The starting design is a 67-residue minibinder that lays two helices against the Paramecium autophagy protein ATG5 (UblB domain-containing protein), possibly just one domain of it.

Target: MDDLSTIVEPISTLQKITFGEKFAEYQVLRCNHPGFLPLIIQIEALITGGCQMWFKMYLHQEILVGHLRDFLRKMLQNRFANIAQYKDNIALVVSDFIIIKFDVPLNEIYQKKAEKDGWLYITIAYDYQK

Starting design: MSSYSKEELFKILMDAFDESFDLLEEAQEKNKDGKFNEDLFKELNEKFDKIAELLAIFFFLFFLFSS

Co-folded model of the target and the binder:
Amino acid sequence: MDDLSTIVEPISTLQKITFGEKFAEYQVLRCNHPGFLPLIIQIEALITGGCQMWFKMYLHQEILVGHLRDFLRKMLQNRFANIAQYKDNIALVVSDFIIIKFDVPLNEIYQKKAEKDGWLYITIAYDYQK
Amino acid sequence: MSSYSKEELFKILMDAFDESFDLLEEAQEKNKDGKFNEDLFKELNEKFDKIAELLAIFFFLFFLFSS
């Protein structure tokens, strides 16, 4: 079974309950704050050392993917001591694809990979190629 | 000046993440027998909404206007 598929399905159940209410809020946010994109960030259990974690972001579409990556690396290093020694070994994954270009605006990823519910799902995963 | 504000907001964000992730770990431990806890989910969702608002501000202030 695909780990990303497993992660998305359980998170999708939680997210459908959340998104019922927050999908309406997202609609308001888009009307009141043009240019902000809704993201779900998920962190693999291997990285946390225990359980799968997730959180929300509302980021301006022109934020560079590299800026998001750098923030996520700092956040992981702050919370999870083991990630500090392997920070260059994490990957950002969308729909089974590893993001490899970081000098692009977030909107380029969003337009191609956002789900039908209007959210872009990004998984922070351990890069076993290292 | 702006680096002082960036560091303070980052600290606030990290504290909010720590609290929310601690609660998520508790919820997953309590769900080991497969029982979904609606009250914990609602509390987690509210905490992640707060984090999302703080992140929007953080990135808007420090990554759109810094070159």

The binder's first helix rests hydrophobic side chains on target Phe55, Phe71 and Met75, and points acidic ones at target Arg79. Its second helix follows the target strand from Trp54 to His60. Every structure and outcome here is a computed prediction, with no assay behind it. Each mutant is compared with the template, the best design so far.

## An amide at 14

What does Met14→Gln do? The binder's methionine lies against target Phe71, Met75 and Asn78.

Predicted binding is stronger, and this mutant becomes the template. The binder moves a little, and Gln14 leaves Phe71, keeps Met75 and hydrogen-bonds to Asn78. An amide probably suits this border between greasy and polar surface.

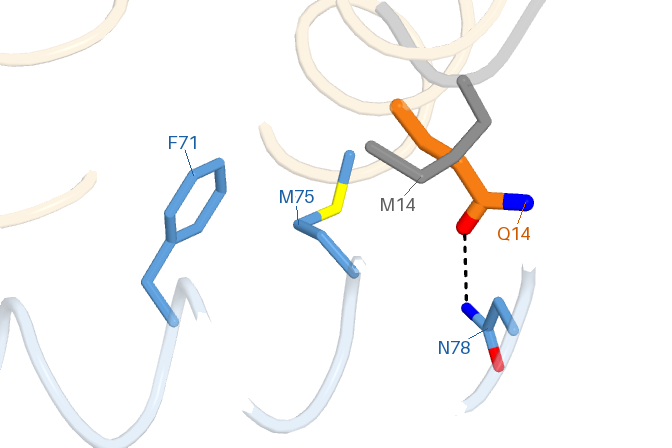
Met14→Gln beside target Phe71, Met75 and Asn78, with the old side chain gray, the new one orange and target residues blue. Each close-up shows one of several predicted models, with close polar atoms joined by dashes; the text goes by what most predictions agree on, which may be fewer bonds.

## A charge at 45

How does Asn45→Asp fare? The asparagine hydrogen-bonds to target Gln27, Lys56 and the backbone of Tyr26.

Computed binding goes down sharply. Asp45 forms a salt bridge with Lys56 but gives up the other bonds. In this setting, the charge apparently cannot make up for them.

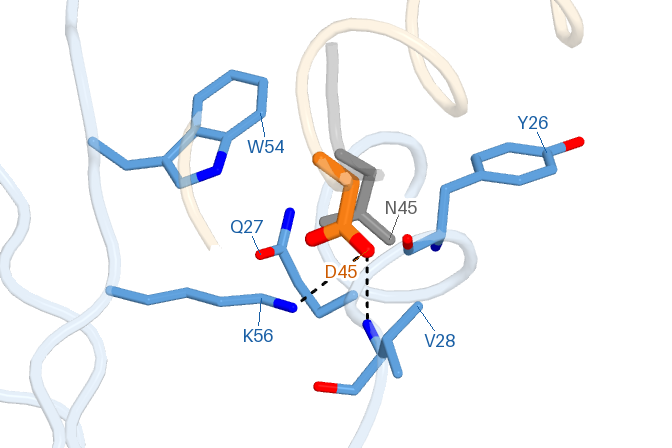
Asn45→Asp with target Tyr26, Gln27 and Lys56.

## Along the first helix

What if Phe10→Gln, Leu13→Val, Asp18→Glu and Glu25→Ser come together? Phe10 and Leu13 cover target Phe71, while both acids pair with target Arg79.

The predicted loss is large, and the binder cannot be placed reliably. Thinning the hydrophobic cover may contribute, but no single mutation can be blamed.

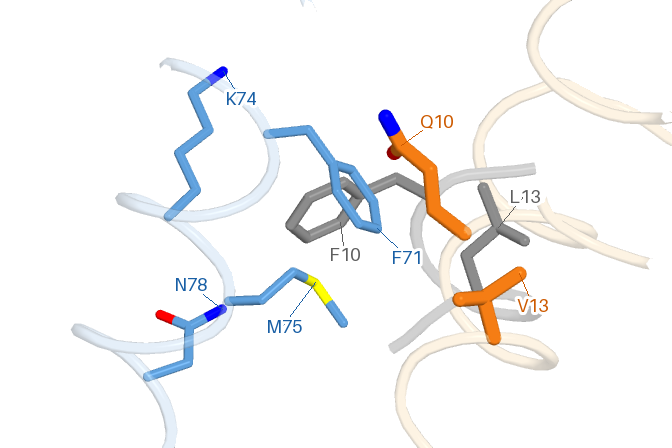
Phe10→Gln and Leu13→Val, overlaid on the template's pose, near target Phe71, Lys74 and Met75.

## Methionine at 41

What follows from Phe41→Met? This second-helix ring sits among target Phe23, Tyr26 and Trp54.

The mutant ranks lower. Met41 keeps Phe23 and Trp54 but loses Tyr26, suggesting that a broad ring spans this aromatic cluster better than a flexible chain.

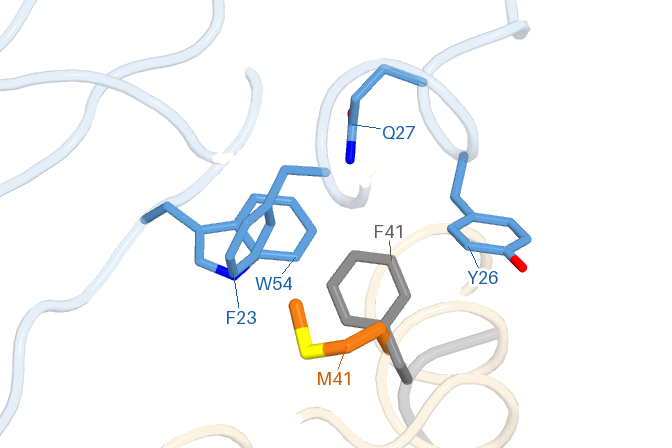
Phe41→Met among target Phe23, Tyr26 and Trp54.

## Near the C-terminus

Does Ser66→Asp matter? The serine, at the tip of the second helix, touches target His67.

The mutation is predicted to be advantageous and joins the template. Asp66 touches the same histidine, so the contacts don't explain the gain.

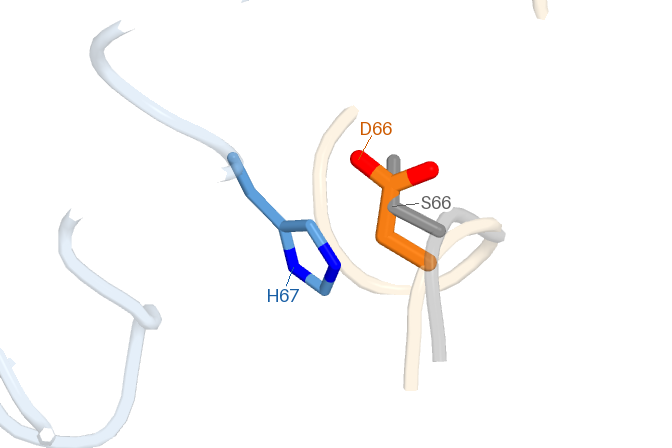
Ser66→Asp next to target His67.

## Aspartate at 45 again

What does Asn45→Asp do with Asp66 in place? Asn45 still bonds to target Tyr26, Gln27 and Lys56, and also touches Trp54.

Predicted binding is much weaker. Asp45 pairs with target Arg30 and Lys56, but the bonds to Tyr26 and Gln27 vanish, as do binder Gln14's hydrogen bonds. Binder Asp49 already pairs with those same basic residues, so another acid may add little.

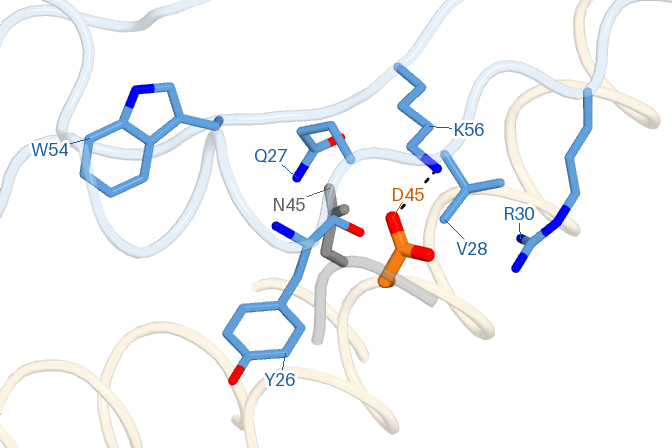
Asn45→Asp with target Tyr26, Gln27, Arg30 and Lys56.

## Serine at 45

And Asn45→Ser, which puts a small neutral group among the asparagine's partners, target Tyr26, Gln27 and Lys56?

It ranks far lower. Ser45 merely touches Tyr26, and the binder slips from its position. Serine is probably too short to reproduce the amide's hydrogen bonds.

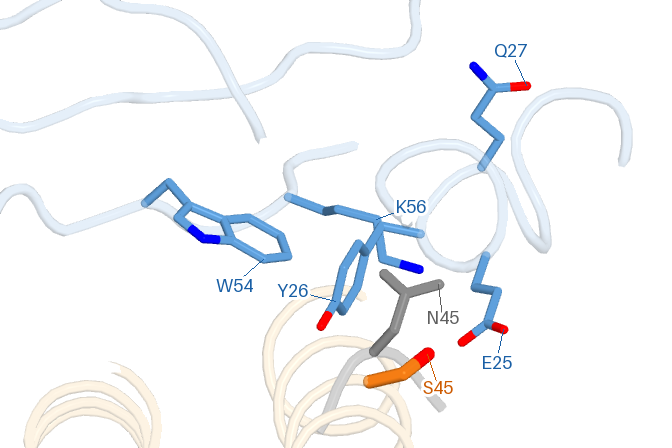
Asn45→Ser near target Tyr26, Gln27 and Lys56.

## Leucine at 60

What comes of Phe60→Leu? The binder's ring lies against target Phe36 and His60.

Computed binding is essentially unchanged, and the template keeps phenylalanine. Leucine reaches both partners, so hydrophobic bulk seems sufficient here.

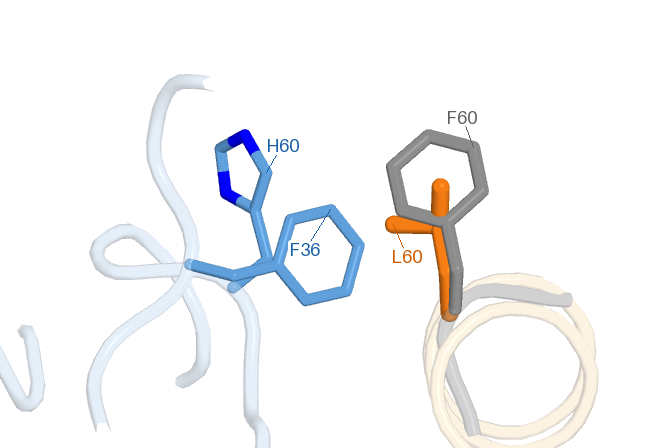
Phe60→Leu against target Phe36 and His60.

## Positions 20, 38, 45 and 49

How do Ser20→Gln, Glu38→Pro, Asn45→Asp and Asp49→Gln work together? Ser20 has no regular partner, and Glu38 hydrogen-bonds to target Tyr26. Asn45 bonds to target Tyr26, Gln27 and Lys56, while Asp49 pairs with target Arg30 and Lys56.

The result is a predicted gain, and all four enter the template. Gln20 grazes target Phe55, and Pro38 rests on Tyr26. Asp45 now bonds to the backbone of target Leu29 and pairs with Lys56, while Gln49 hydrogen-bonds to target Lys56 and Tyr58.

Asp45 was predicted to be damaging alone, so context matters. Removing the acid one helical turn away may let it take over the salt bridge, though no mutant isolates that effect.

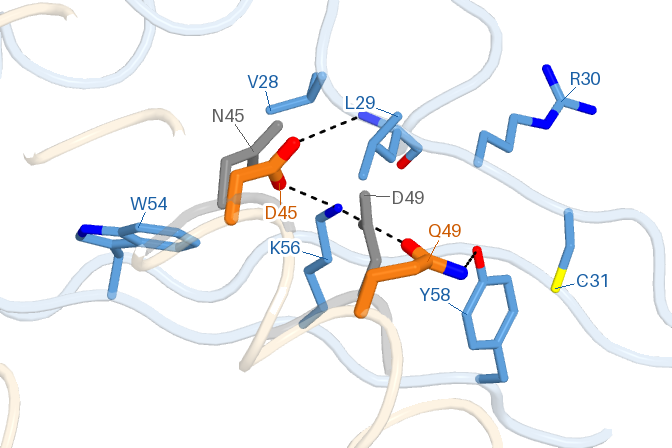
Asp49→Gln and Asn45→Asp with target Leu29, Arg30, Lys56 and Tyr58.

## Positions 14, 18, 21 and 45

What about Gln14→Met, Asp18→Asn, Phe21→Leu and Asp45→Asn? Gln14 bonds to target Met75 and Asn78, Asp18 pairs with target Arg79, and Asp45 holds target Leu29 and Lys56. Phe21 fills a pocket that includes target Ile43, Met53, Phe55, Leu76 and Phe80.

Computed binding falls steeply, and the binder docks differently. Leu21 reaches only Met53 and Arg79, Met14 makes no hydrogen bonds, Asn18 keeps only a backbone bond to Arg79, and Asn45 disengages. The underfilled pocket is one plausible cause among several.

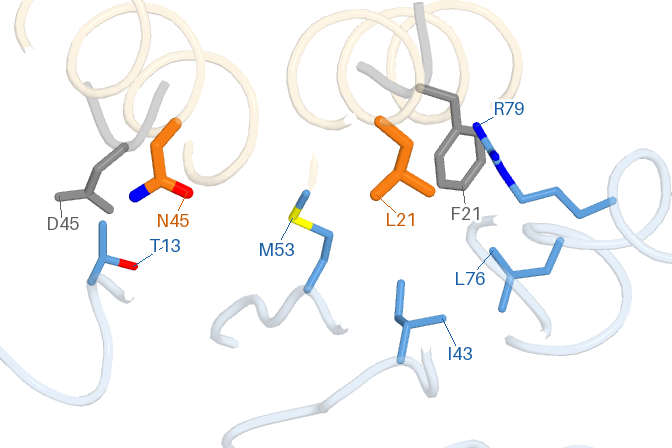
Phe21→Leu and Asp45→Asn, with the old binder overlaid on the new pose, and target Ile43, Met53, Leu76 and Arg79.

## Leucine at 62

What happens with Phe62→Leu? This ring's only target partner is Phe71.

The swap is predicted to be very damaging. Leu62 has no lasting hold on the target, and binder Phe10 and Phe17 also lose Phe71. The ring may help organize the whole hydrophobic group around that residue.

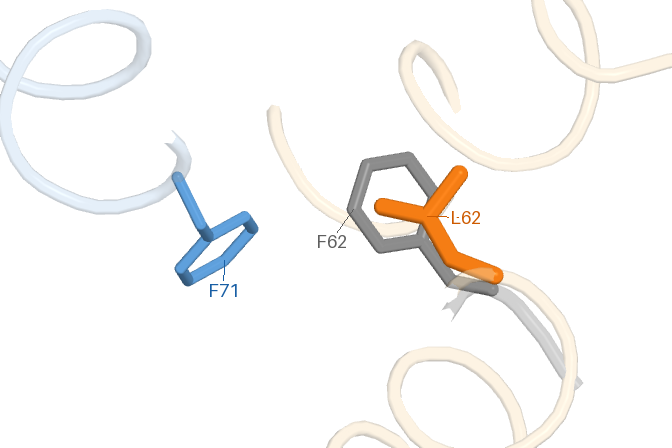
Phe62→Leu near target Phe71.

## An amide at 18

What does Asp18→Asn do by itself? The aspartate forms a salt bridge with target Arg79.

It is predicted to be tolerated, with little change, and the template stays as it is. Asn18 only brushes the arginine. Binder Asp22 and Glu25 also pair with Arg79, which probably makes this charge dispensable.

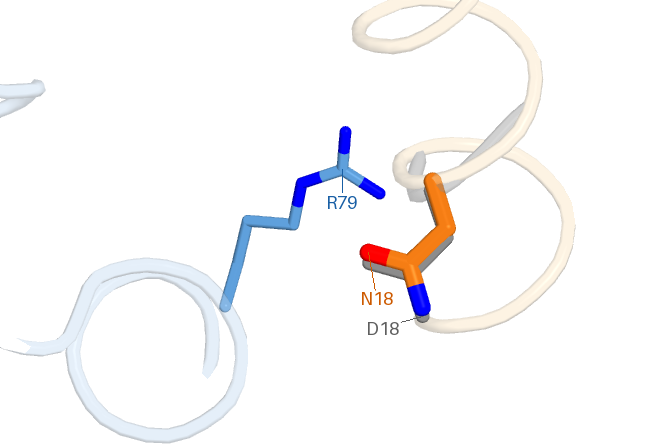
Asp18→Asn beside target Arg79.

## Positions 13, 41, 48 and 59

How does the binder take Leu13→Asp, Phe41→Ile, Phe48→Leu and Phe59→Met? Leu13 touches target Phe71, and Phe41 sits in the aromatic cluster around target Tyr26. Phe48 covers target Trp54 and Phe55, while Phe59 meets target Met57, Leu59 and Phe71.

This mutant ranks far below the template. Met59 keeps its partners, but Ile41 retains only Tyr26, Leu48 leaves both rings, and Asp13 puts a charge against Phe71. Lost aromatic packing and a poorly placed acid could both contribute.

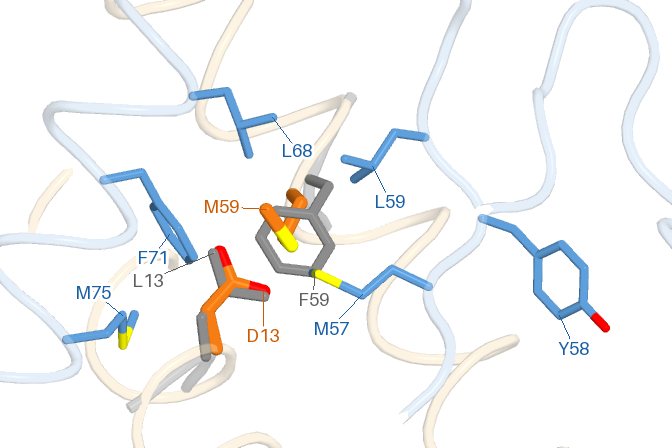
Phe59→Met and Leu13→Asp near target Met57, Leu59 and Phe71.

## Positions 22, 36, 46 and 56

What results from Asp22→Glu, Phe36→Gln, Glu46→Arg and Ala56→Gln? Asp22 pairs with target Arg79, and the binder's loop residue Phe36 touches target Phe19, Lys22 and Tyr26. Glu46 meets target Leu29, and Ala56 meets the target's own Phe36.

Predicted binding is far weaker, with no trustworthy placement of the binder. Removing the loop's ring or crowding position 56 might matter, but there are no reliable contacts to judge by.

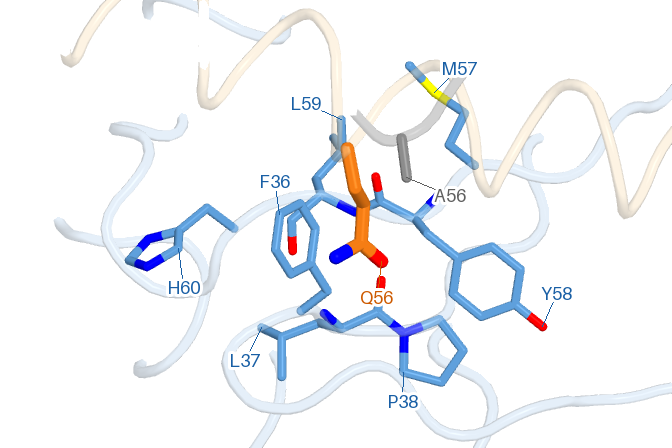
Ala56→Gln, overlaid on the template's pose, near target Phe36, Tyr58 and His60.

## Valine at 52

What is the effect of Ala52→Val? The alanine faces the target strand at Lys56 and Tyr58.

It brings a large predicted loss. Val52 keeps only Tyr58, the binder is displaced, and its Phe17 loses target Met57 and Phe71. A larger side chain probably props the helix away from the strand.

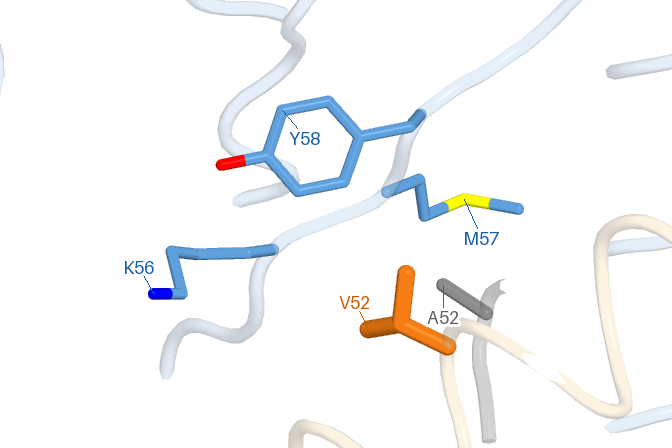
Ala52→Val facing target Lys56, Met57 and Tyr58.

## An amide at 48

Where does Phe48→Asn lead? The ring rests on target Trp54 and Phe55.

Computed binding goes down a long way. Asn48 gains a hydrogen bond to the backbone of target Lys56 but loses Trp54, and binder Gln14's bonds disappear. That new bond seems a poor trade for a large hydrophobic face.

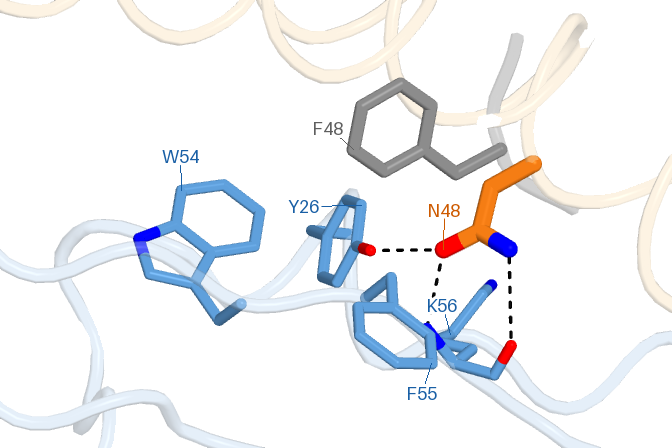
Phe48→Asn with target Trp54, Phe55 and Lys56.

## Positions 20, 49, 52 and 62

What do Gln20→Met, Gln49→Arg, Ala52→Asn and Phe62→Tyr do jointly? Gln20 skims target Phe55, Gln49 bonds to target Lys56 and Tyr58, Ala52 sits against those same residues, and Phe62 touches target Phe71.

The combination is predicted to be highly damaging, and the binder shifts. Met20 contacts Phe55 and Asn52 bonds to the strand's backbone, but Arg49 and Tyr62 disengage. Arginine may be unwelcome near target Lys56, and asparagine may crowd position 52, though the effects cannot be separated.

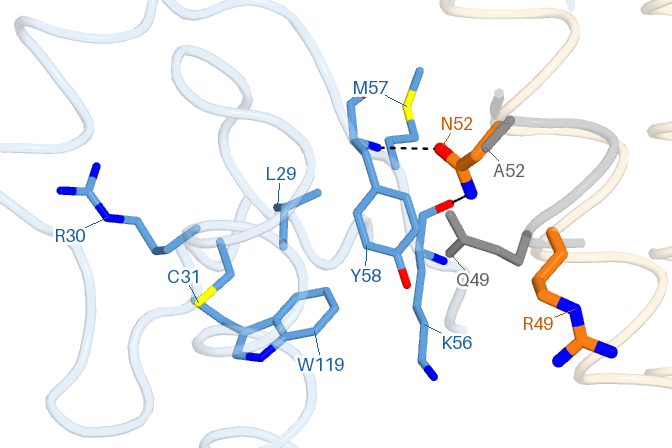
Ala52→Asn and Gln49→Arg near target Arg30, Lys56 and Tyr58.

## Proline at 44

How does Leu44→Pro turn out? The leucine, within the second helix, leans on target Trp54.

The mutant ranks much lower. Pro44 loses that contact and the binder moves, breaking the salt bridge between its Asp18 and target Arg79. Proline cannot donate a backbone hydrogen bond, so it may also distort the helix.

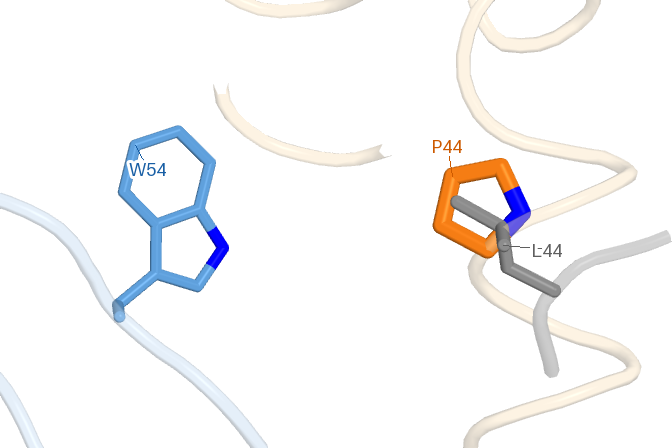
Leu44→Pro near target Trp54.

## A ring at 56

What does Ala56→Phe bring? The alanine's methyl group touches target Phe36.

Predicted binding is much weaker. Phe56 adds contacts with target His33 and Tyr58, but binder Phe41 and Asp45 lose target Val28, and Asp45 loses its bond to the backbone of target Leu29. The extra bulk probably disturbs the fit along this target loop.

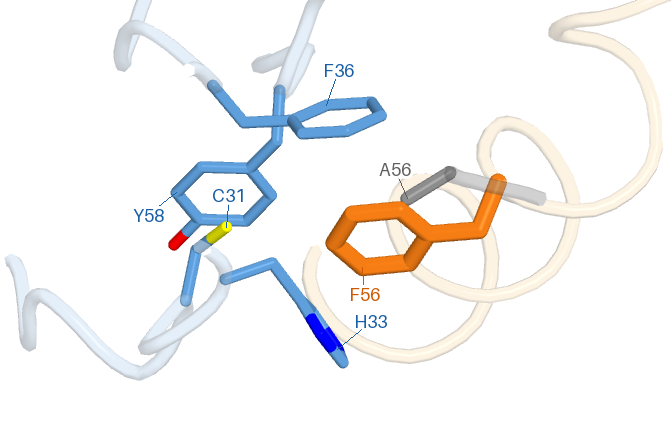
Ala56→Phe among target His33, Phe36 and Tyr58.

## The resulting design

The best design carries Met14→Gln, Ser20→Gln, Glu38→Pro, Asn45→Asp, Asp49→Gln and Ser66→Asp. It ranks far higher than the start, and its interface is predicted with confidence.

Final design: MSSYSKEELFKILQDAFDEQFDLLEEAQEKNKDGKFNPDLFKELDEKFQKIAELLAIFFFLFFLFDS

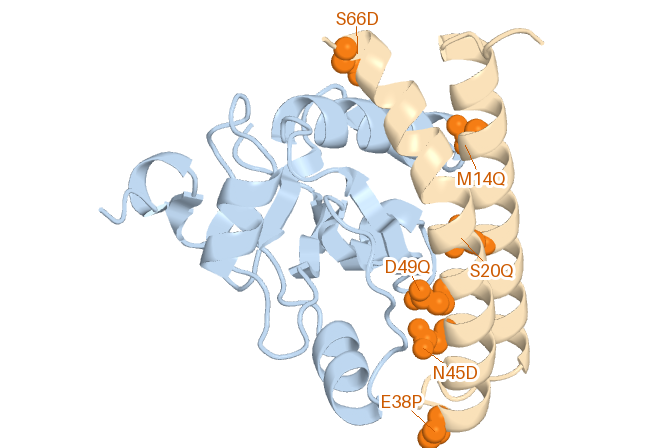
The final complex, with the target pale blue, the binder pale orange and side chains that differ from the start as orange spheres.

## What this target wants

The predictions favor a broad aromatic face on the binder: Phe41 in the cluster around target Tyr26, Phe48 on target Trp54 and Phe55, and Phe62 on target Phe71. Binder Phe10, Phe17, Phe21, Phe36 and Phe59 also carry the modelled interface, though none was changed alone. Position 60 accepts leucine.

Around that face, they favor Gln14 by target Asn78, Asp66 by target His67, and acids facing target Arg79, although the one at 18 can be spared. Near target Lys56, they favor Asn45 while Asp49 is present, and Asp45 only in the set with Gln20, Pro38 and Gln49.

The predictions argue against enlarging the alanines at 52 and 56, putting proline at 44, or shrinking the rings at 41, 48 and 62. A new salt bridge or hydrogen bond can still come with a predicted loss when the surrounding fit suffers.